Side-chain swaps in a minibinder against a Methylobacterium VCBS repeat-containing protein

The surface covered by the binder on this Methylobacterium VCBS repeat-containing protein consisted of strands bearing phenylalanine, asparagine and glutamate, a methionine in the turn between them, and neighboring loops. The 69-residue minibinder lay against it with two helices. All structures and binding outcomes described here came from computation rather than experiment.

Target sequence: MIRLLSSVMLLGWMQSAQATDIIVDYRDRGFRDAKPSVAPDERARLARVMAEEAPQALRTELGPDSVVLGVAAGAFTRPGRRERAYLVQRTAPVASEPFPNAVAPVLVVLGDGAKARFFRLPKDVQYQRVAAAVDADRDGRSDVLLESGFYNMGESVTALTAVKLDPGSGLATPGQVIRDVFTDSCDGGSARKSRTASTLSLDAAGKLVTRRYRLTCR

Starting binder sequence: MIIDYESLNPEEKKEYDRIIKYLTESAQNYIALLKHPEKFTPMQRESIERHFRTGVEEYEELYDLVQAR

Structure prediction before any mutation:
Amino acid sequence: MIRLLSSVMLLGWMQSAQATDIIVDYRDRGFRDAKPSVAPDERARLARVMAEEAPQALRTELGPDSVVLGVAAGAFTRPGRRERAYLVQRTAPVASEPFPNAVAPVLVVLGDGAKARFFRLPKDVQYQRVAAAVDADRDGRSDVLLESGFYNMGESVTALTAVKLDPGSGLATPGQVIRDVFTDSCDGGSARKSRTASTLSLDAAGKLVTRRYRLTCR
Amino acid sequence: MIIDYESLNPEEKKEYDRIIKYLTESAQNYIALLKHPEKFTPMQRESIERHFRTGVEEYEELYDLVQAR
Repeated sequence: MIRLLSSVMLLGWMQSAQATDIIVDYRDRGFRDAKPSVAPDERARLARVMAEEAPQALRTELGPDSVVLGVAAGAFTRPGRRERAYLVQRTAPVASEPFPNAVAPVLVVLGDGAKARFFRLPKDVQYQRVAAAVDADRDGRSDVLLESGFYNMGESVTALTAVKLDPGSGLATPGQVIRDVFTDSCDGGSARKSRTASTLSLDAAGKLVTRRYRLTCR
Repeated sequence: MIIDYESLNPEEKKEYDRIIKYLTESAQNYIALLKHPEKFTPMQRESIERHFRTGVEEYEELYDLVQAR
């Protein structure tokens, strides 16, 4: 009896410890309100890479006023690499007008000493920032979690897209979409006010798992 | 389905005014969606349709409340 109760409590405690592997937490206002930024030295290195290493067609399409919408660390070109992936887009995102991009955005991967790699996204989604990188398919290479969303009638809605980078093709392929990772209608005109936030974690199989929380409008 | 505004008490008038503003704005967005569907993503279309539906439902709820008294 006592040994069984102790074992159950130990298993419960071990399961609670696994819940601390949260990749992103939309309950955290600091995370939600963070502007996409890249340190000044990283921005300078990226600018040199774009000028010196990017294909001419890519430079022409993105133009001189492209924006950098964040960075994530991971292994993108092959397992075990220490790399950073930067989202570069022709224009700044506009949450009230999340139209398709006129030009395909790119994920630029920089590592130690190697030439930069460029991964083209489809243009149909206007992404807002890089949220994280995670090895969600257990292939030893990280996926990039890209944030998208819109604002309408005092409601904010946010989604995450897991994007796989293919070194062979140079394409960034959107995969799983995790809808409604953050919703907020607290300032809307409807009496039906709500605010919800999700956490993302990996389960034992490496699958992305969401847990949704209801928040107050305070 | 018509609510007699002059028969409403002050709290009901306040709710009516809020609902009409919300429904008017959501209807304008719904008309824009119908006119230019290519300008909107699937998520935006769902949001525009939901807000319009919600505005209609809030008006109907007020109507039902007033009729029941």

At the start, the binder's first helix met target Asn152, Met153 and the loop beginning at Gly189. Its second helix ran from target Pro98 and Phe150, past Glu155, to Arg192. Each variant was made from, and compared with, the best design so far, called the reference. All swaps were in the binder.

Computationally, the binder carrying p.Glu58Ala bound far less favorably than the starting design. From the second helix, Glu58 had rested against target Ser190 and hydrogen-bonded to both that residue and the backbone of Ala191. The variant could not be placed on the target with confidence. Alanine's methyl group cannot form such bonds, which suggested that they helped anchor the binder to this loop.

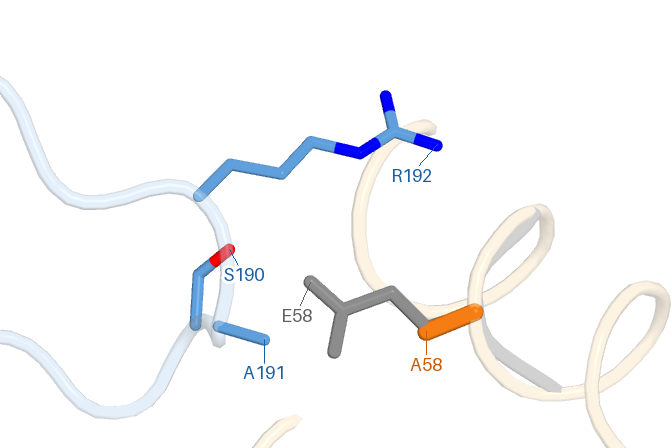
The p.Glu58Ala variant laid onto the earlier pose, with the old side chain gray, the new one orange, and target Ser190, Ala191 and Arg192 blue. The close-ups each come from a single predicted structure, whose polar contacts are dashed; only those that persist from model to model count as bonds in the text.

In our computational screen, p.Met43Asp was predicted to leave binding about unchanged. Like methionine, aspartate at this second-helix position lay against target Phe150, and it added a salt bridge to Arg179. The cost of stripping water from the charged group may have offset the new pairing. The swap was not kept.

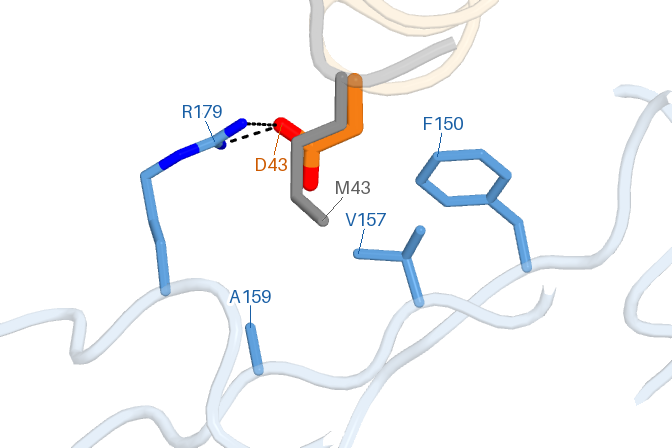
The p.Met43Asp swap near target Phe150, Val157, Ala159 and Arg179.

The p.Gln44Tyr variant was likely a far better binder than the reference. Glutamine, in the second helix, had touched target Pro98 and Phe150; tyrosine kept both contacts and also reached Asn152. Elsewhere, binder Lys39 and Phe40 settled against target Phe99, and binder Met43 against target Arg179. A broad aromatic ring plausibly suited the proline and phenylalanine surface better than a flexible amide. This variant became the reference.

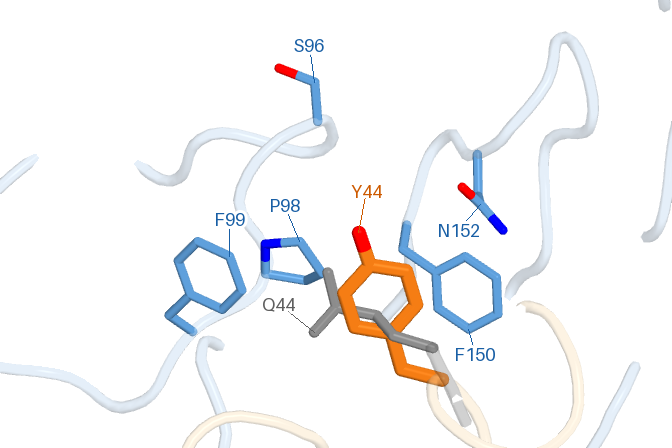
The p.Gln44Tyr swap beside target Pro98, Phe99, Phe150 and Asn152.

The swap p.Arg45Lys was predicted to be neutral for binding. Neither side chain made a lasting contact with the target from this second-helix position, and the positive charge was preserved. Arg45 was retained.

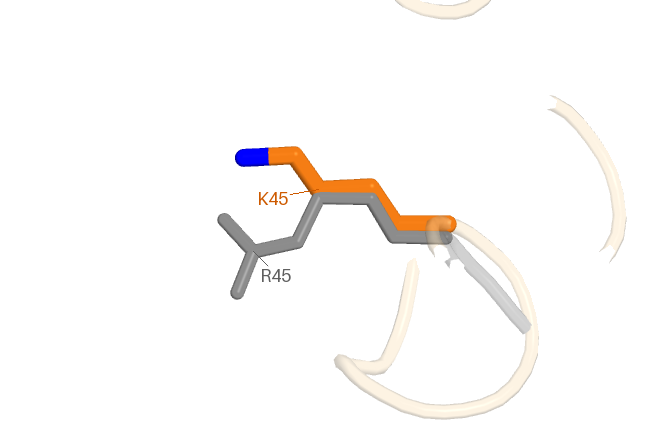
The p.Arg45Lys swap, with no target residue close enough to be drawn.

Computationally, the binder carrying p.His51Arg bound much less favorably than the reference. His51, in the second helix, had nestled against target Met153 and Glu155 and hydrogen-bonded to the latter. Arginine formed a salt bridge with Glu155 but left Met153. Despite some new contacts elsewhere, binder Arg50 lost its own bridge to Glu155, binder Ser47 its hydrogen bond to target Asn152, and binder Tyr44 its contact there. The longer side chain appeared to disrupt an existing polar network, and it was not kept.

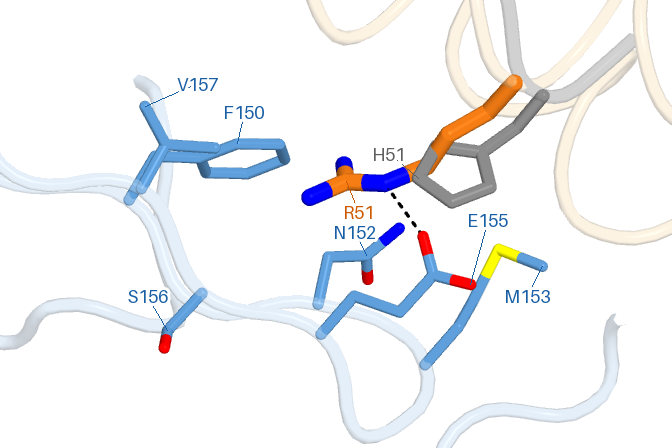
The p.His51Arg swap among target Asn152, Met153 and Glu155.

In our screen, p.Ser26Tyr together with p.Tyr44Ile was predicted to weaken binding. Ser26, in the first helix, had only grazed target Met153, whereas Tyr26 hydrogen-bonded to target Asn152 and Glu155. Ile44 kept target Pro98 and Phe150 but lost Asn152, and binder Ser47 lost its hold on Phe150 and Asn152. The new hydrogen bonds apparently did not cover the losses, although the effects of the two swaps could not be separated. Both were dropped.

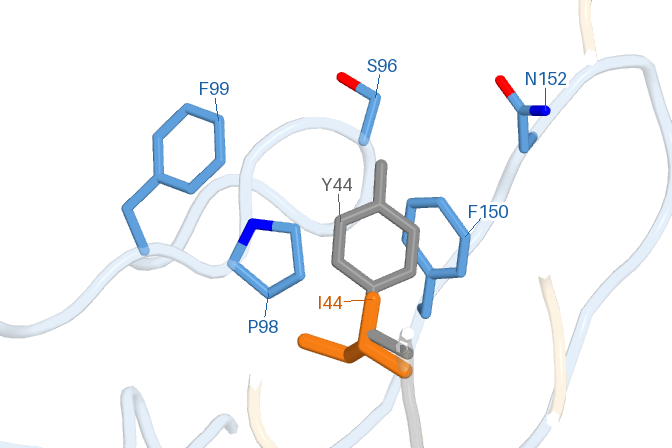
The p.Tyr44Ile swap beside target Pro98, Phe150 and Asn152.

With p.His51Trp, the design was likely a far poorer binder than the reference. Tryptophan spread across target Phe150, Asn152, Glu155 and Val157, but gave up histidine's hydrogen bond to Glu155 and its contact with Met153. The binder shifted on the target, and its Tyr22 also left Met153. The bulky ring probably could not fit the original arrangement, and His51 stayed.

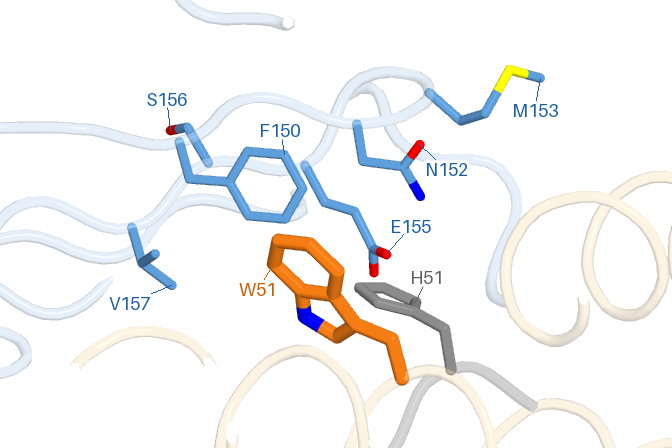
The p.His51Trp swap among target Phe150, Asn152, Met153, Glu155 and Val157.

The swap p.Ile48His was computed to be favorable for binding. Both side chains only brushed target Asn152 from the second helix, so their direct contacts did not explain the gain. Binder His51, however, acquired a hydrogen bond to the Asn152 backbone, suggesting an indirect benefit from a more polar neighbor. The new reference carried Tyr44 and His48.

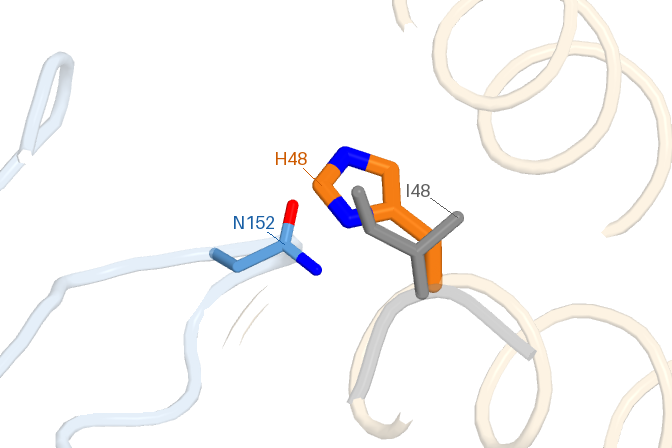
The p.Ile48His swap next to target Asn152.

Computationally, the binder carrying p.Glu58Met bound less favorably than the reference. Methionine found no stable partner in place of glutamate's hydrogen bonds to target Ser190 and Ala191, and binder Arg18 and Tyr22 lost packing against the same loop. A long side chain without the carboxylate thus seemed insufficient, and Glu58 was retained.

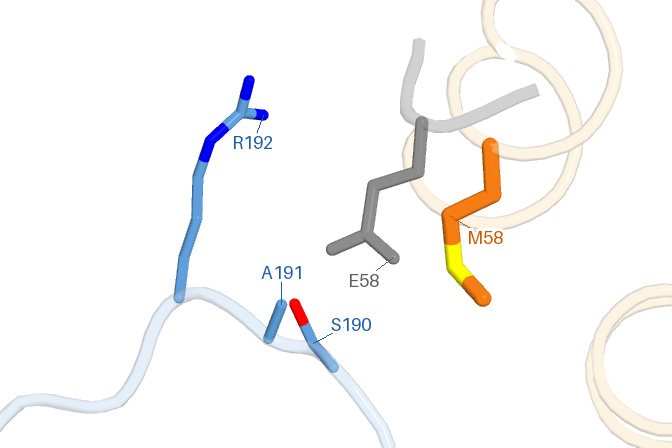
The p.Glu58Met swap near target Ser190, Ala191 and Arg192.

In our screen, p.Tyr44Phe combined with p.Arg50Lys was predicted to strengthen binding. Phenylalanine gave up a hydrogen bond that Tyr44 made in the reference to the backbone of target Ser96, but its ring still met Pro98, Phe150 and Asn152. Further along the second helix, Lys50 preserved arginine's salt bridge to target Glu155. The hydroxyl therefore looked dispensable, but the contacts did not explain the gain, and neither swap could be credited alone. Both entered the reference.

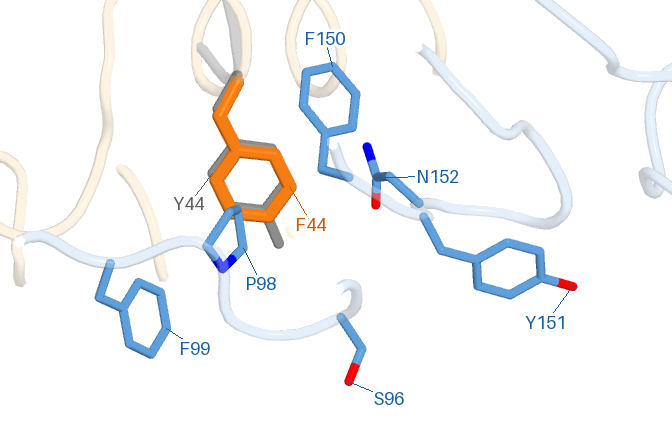
The p.Tyr44Phe swap beside target Ser96, Pro98, Phe150 and Asn152.

The reversion p.His48Ile likely made a poorer binder than the reference. His48 by now sat against target Asn152, which isoleucine scarcely reached. Binder Phe40 and Phe44 gained contacts with target Phe99, but these evidently did not compensate. Histidine was kept, its polar ring seemingly the better neighbor for the target's amide.

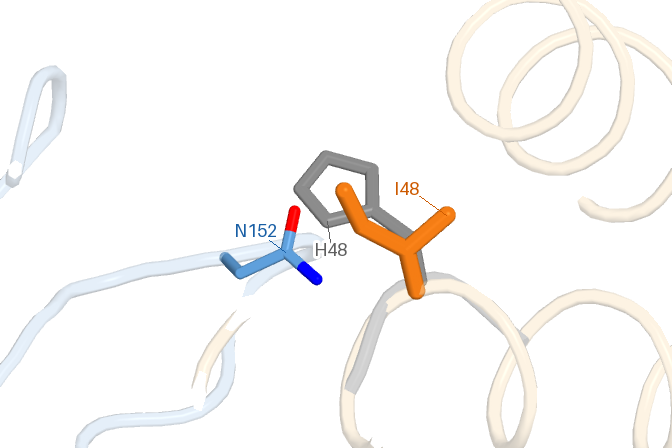
The p.His48Ile swap next to target Asn152.

The pair p.Asn29His and p.Glu58Gln was predicted to be strongly unfavorable for binding. In the first helix, His29 turned glancing contacts into a hydrogen bond with target Asn152 and packing against Met153. Gln58 still bonded to target Ser190 but lost the Ala191 backbone, and binder Thr54 parted from target Arg192. A neutral amide may hold this loop less well than a carboxylate, although a penalty from His29 could not be excluded. Neither swap was kept.

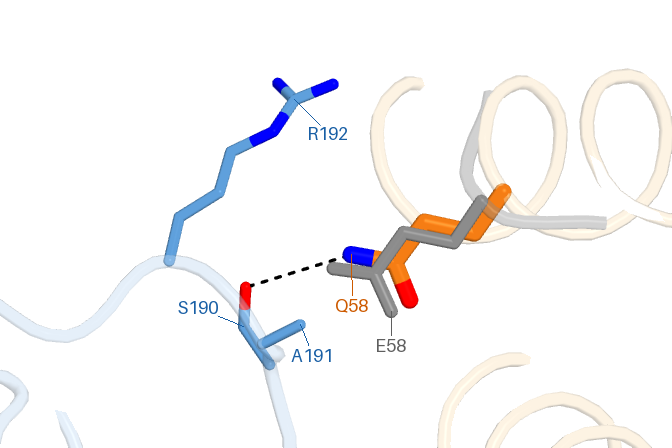
The p.Glu58Gln swap near target Ser190, Ala191 and Arg192.

Computationally, the binder carrying p.Tyr22Asn bound far less favorably than the reference. From the first helix, Tyr22 had spanned target Met153, Gly189 and Ser190. With asparagine, no reliable bound arrangement emerged. The short amide was presumably unable to bridge the two target loops as the ring had, and the variant was set aside.

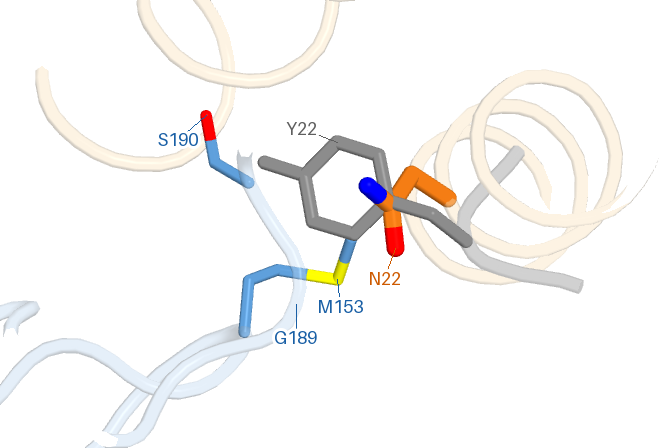
The p.Tyr22Asn swap with target Met153, Gly189 and Ser190.

In our screen, p.Phe44Ile was predicted to weaken binding greatly. Isoleucine still touched target Pro98 and Phe150 but fell short of Asn152. Binder Met43 gained a contact with Phe150 and binder His48 a hydrogen bond to Asn152, without rescuing the variant. Hydrophobicity alone appeared inadequate, since a branched side chain lacks the reach and flat face of a ring. Phe44 stayed.

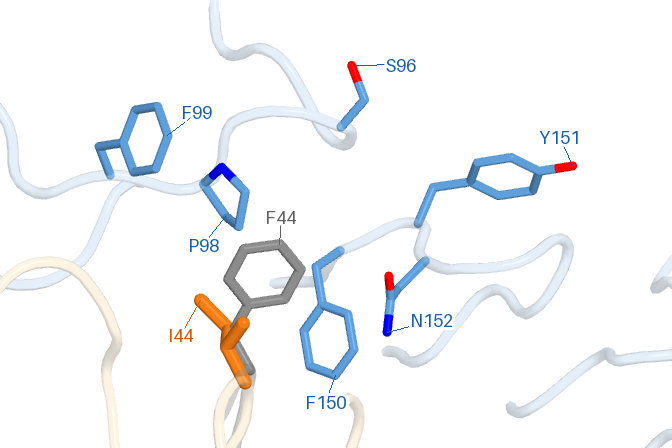
The p.Phe44Ile swap beside target Pro98, Phe150 and Asn152.

The p.His51Tyr variant was likely a much poorer binder than the reference. Tyrosine lay against target Asn152, Met153 and Glu155, but lacked histidine's hydrogen bonds to Glu155 and the Asn152 backbone. Taken with the arginine and tryptophan results, this suggested that the position needed a compact ring with well-placed nitrogens. His51 was retained.

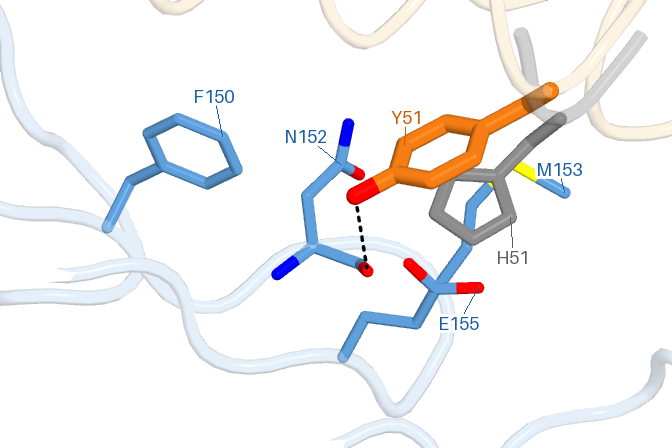
The p.His51Tyr swap among target Phe150, Asn152, Met153 and Glu155.

The swap p.Phe44Gln, which restored the starting residue, was computed to be highly unfavorable for binding. Glutamine kept target Pro98 and Phe150 but lost Asn152, and binder Met43 separated from target Arg179. Binder His48 again gained a hydrogen bond to Asn152. The result supported the inferred need for a ring at position 44, and the reference stood.

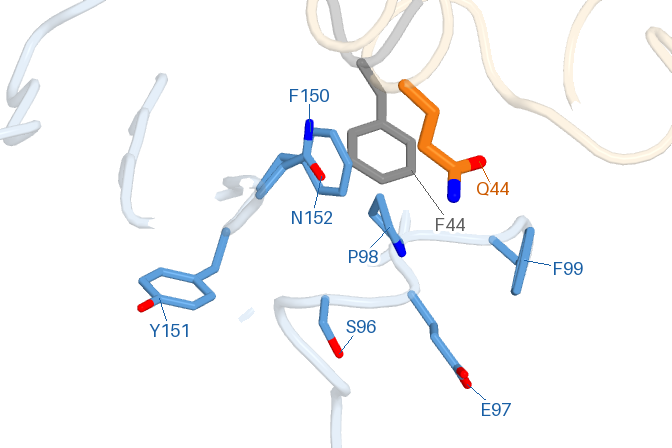
The p.Phe44Gln swap beside target Pro98, Phe99, Phe150 and Asn152.

Computationally, the binder carrying p.Tyr22Gln bound much less favorably than the reference. Whereas tyrosine had covered target Met153, Gly189 and Ser190, the placement of this variant was too uncertain to assign contacts. Glutamine is longer than asparagine yet was also rejected, which pointed to tyrosine's broad ring as the probable requirement.

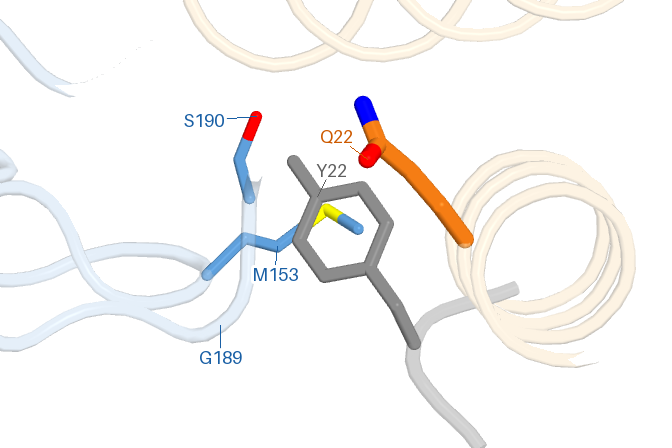
The p.Tyr22Gln swap with target Met153, Gly189 and Ser190.

In our screen, p.Phe44Ile together with p.Thr54Lys was predicted to weaken binding sharply. Ile44 again missed target Asn152. Thr54, in the second helix, had leaned on target Arg192, whereas lysine only skimmed Ser190 and Arg192, perhaps repelled by the like charge. Because p.Phe44Ile alone had carried a large penalty, the effect of Lys54 remained unresolved. Neither swap was kept.

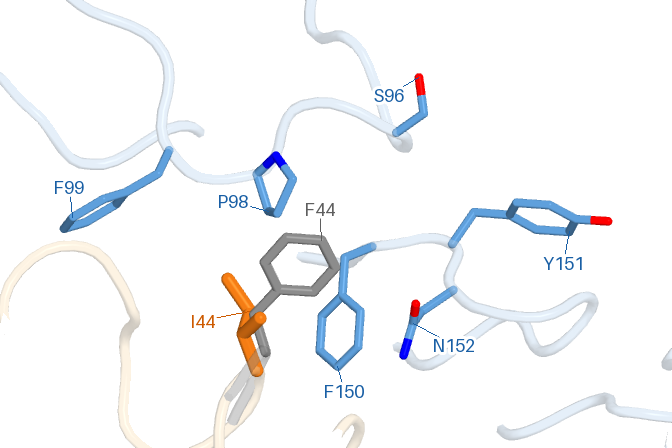
The p.Phe44Ile swap of the paired variant, beside target Pro98, Phe150 and Asn152.

The best design overall differed from the start by p.Gln44Phe, p.Ile48His and p.Arg50Lys. It was predicted to bind far better than the starting design, and its interface was modelled with confidence.

Final binder sequence: MIIDYESLNPEEKKEYDRIIKYLTESAQNYIALLKHPEKFTPMFRESHEKHFRTGVEEYEELYDLVQAR

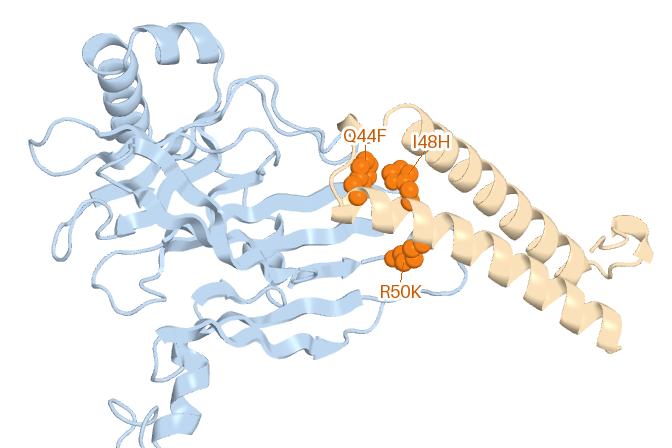
The whole final complex, with the target pale blue, the binder pale orange, and side chains that differ from the start as orange spheres.

For this target, the predictions favored an aromatic ring at binder position 44, either phenylalanine or tyrosine, reaching across target Pro98, Phe150 and Asn152. They also favored binder Tyr22 between target Met153 and the Gly189 loop, binder His51 hydrogen-bonded to target Glu155 and the Asn152 backbone, and binder Glu58 holding target Ser190 and Ala191. Histidine was preferred over isoleucine at binder position 48. Salt bridges surrounded these contacts, from binder Glu46 to target Arg179, binder Lys50 to target Glu155, and binder Glu57 and Glu61 to target Arg192, although their individual value was not tested.

Within the binder, the predictions argued against isoleucine or glutamine at 44, amides at 22, larger side chains at 51, and loss of the carboxylate at 58, while the swaps tried at 43 and 45 were tolerated. An added hydrogen bond or salt bridge did not reliably improve predicted binding, particularly when it came at the expense of these central contacts.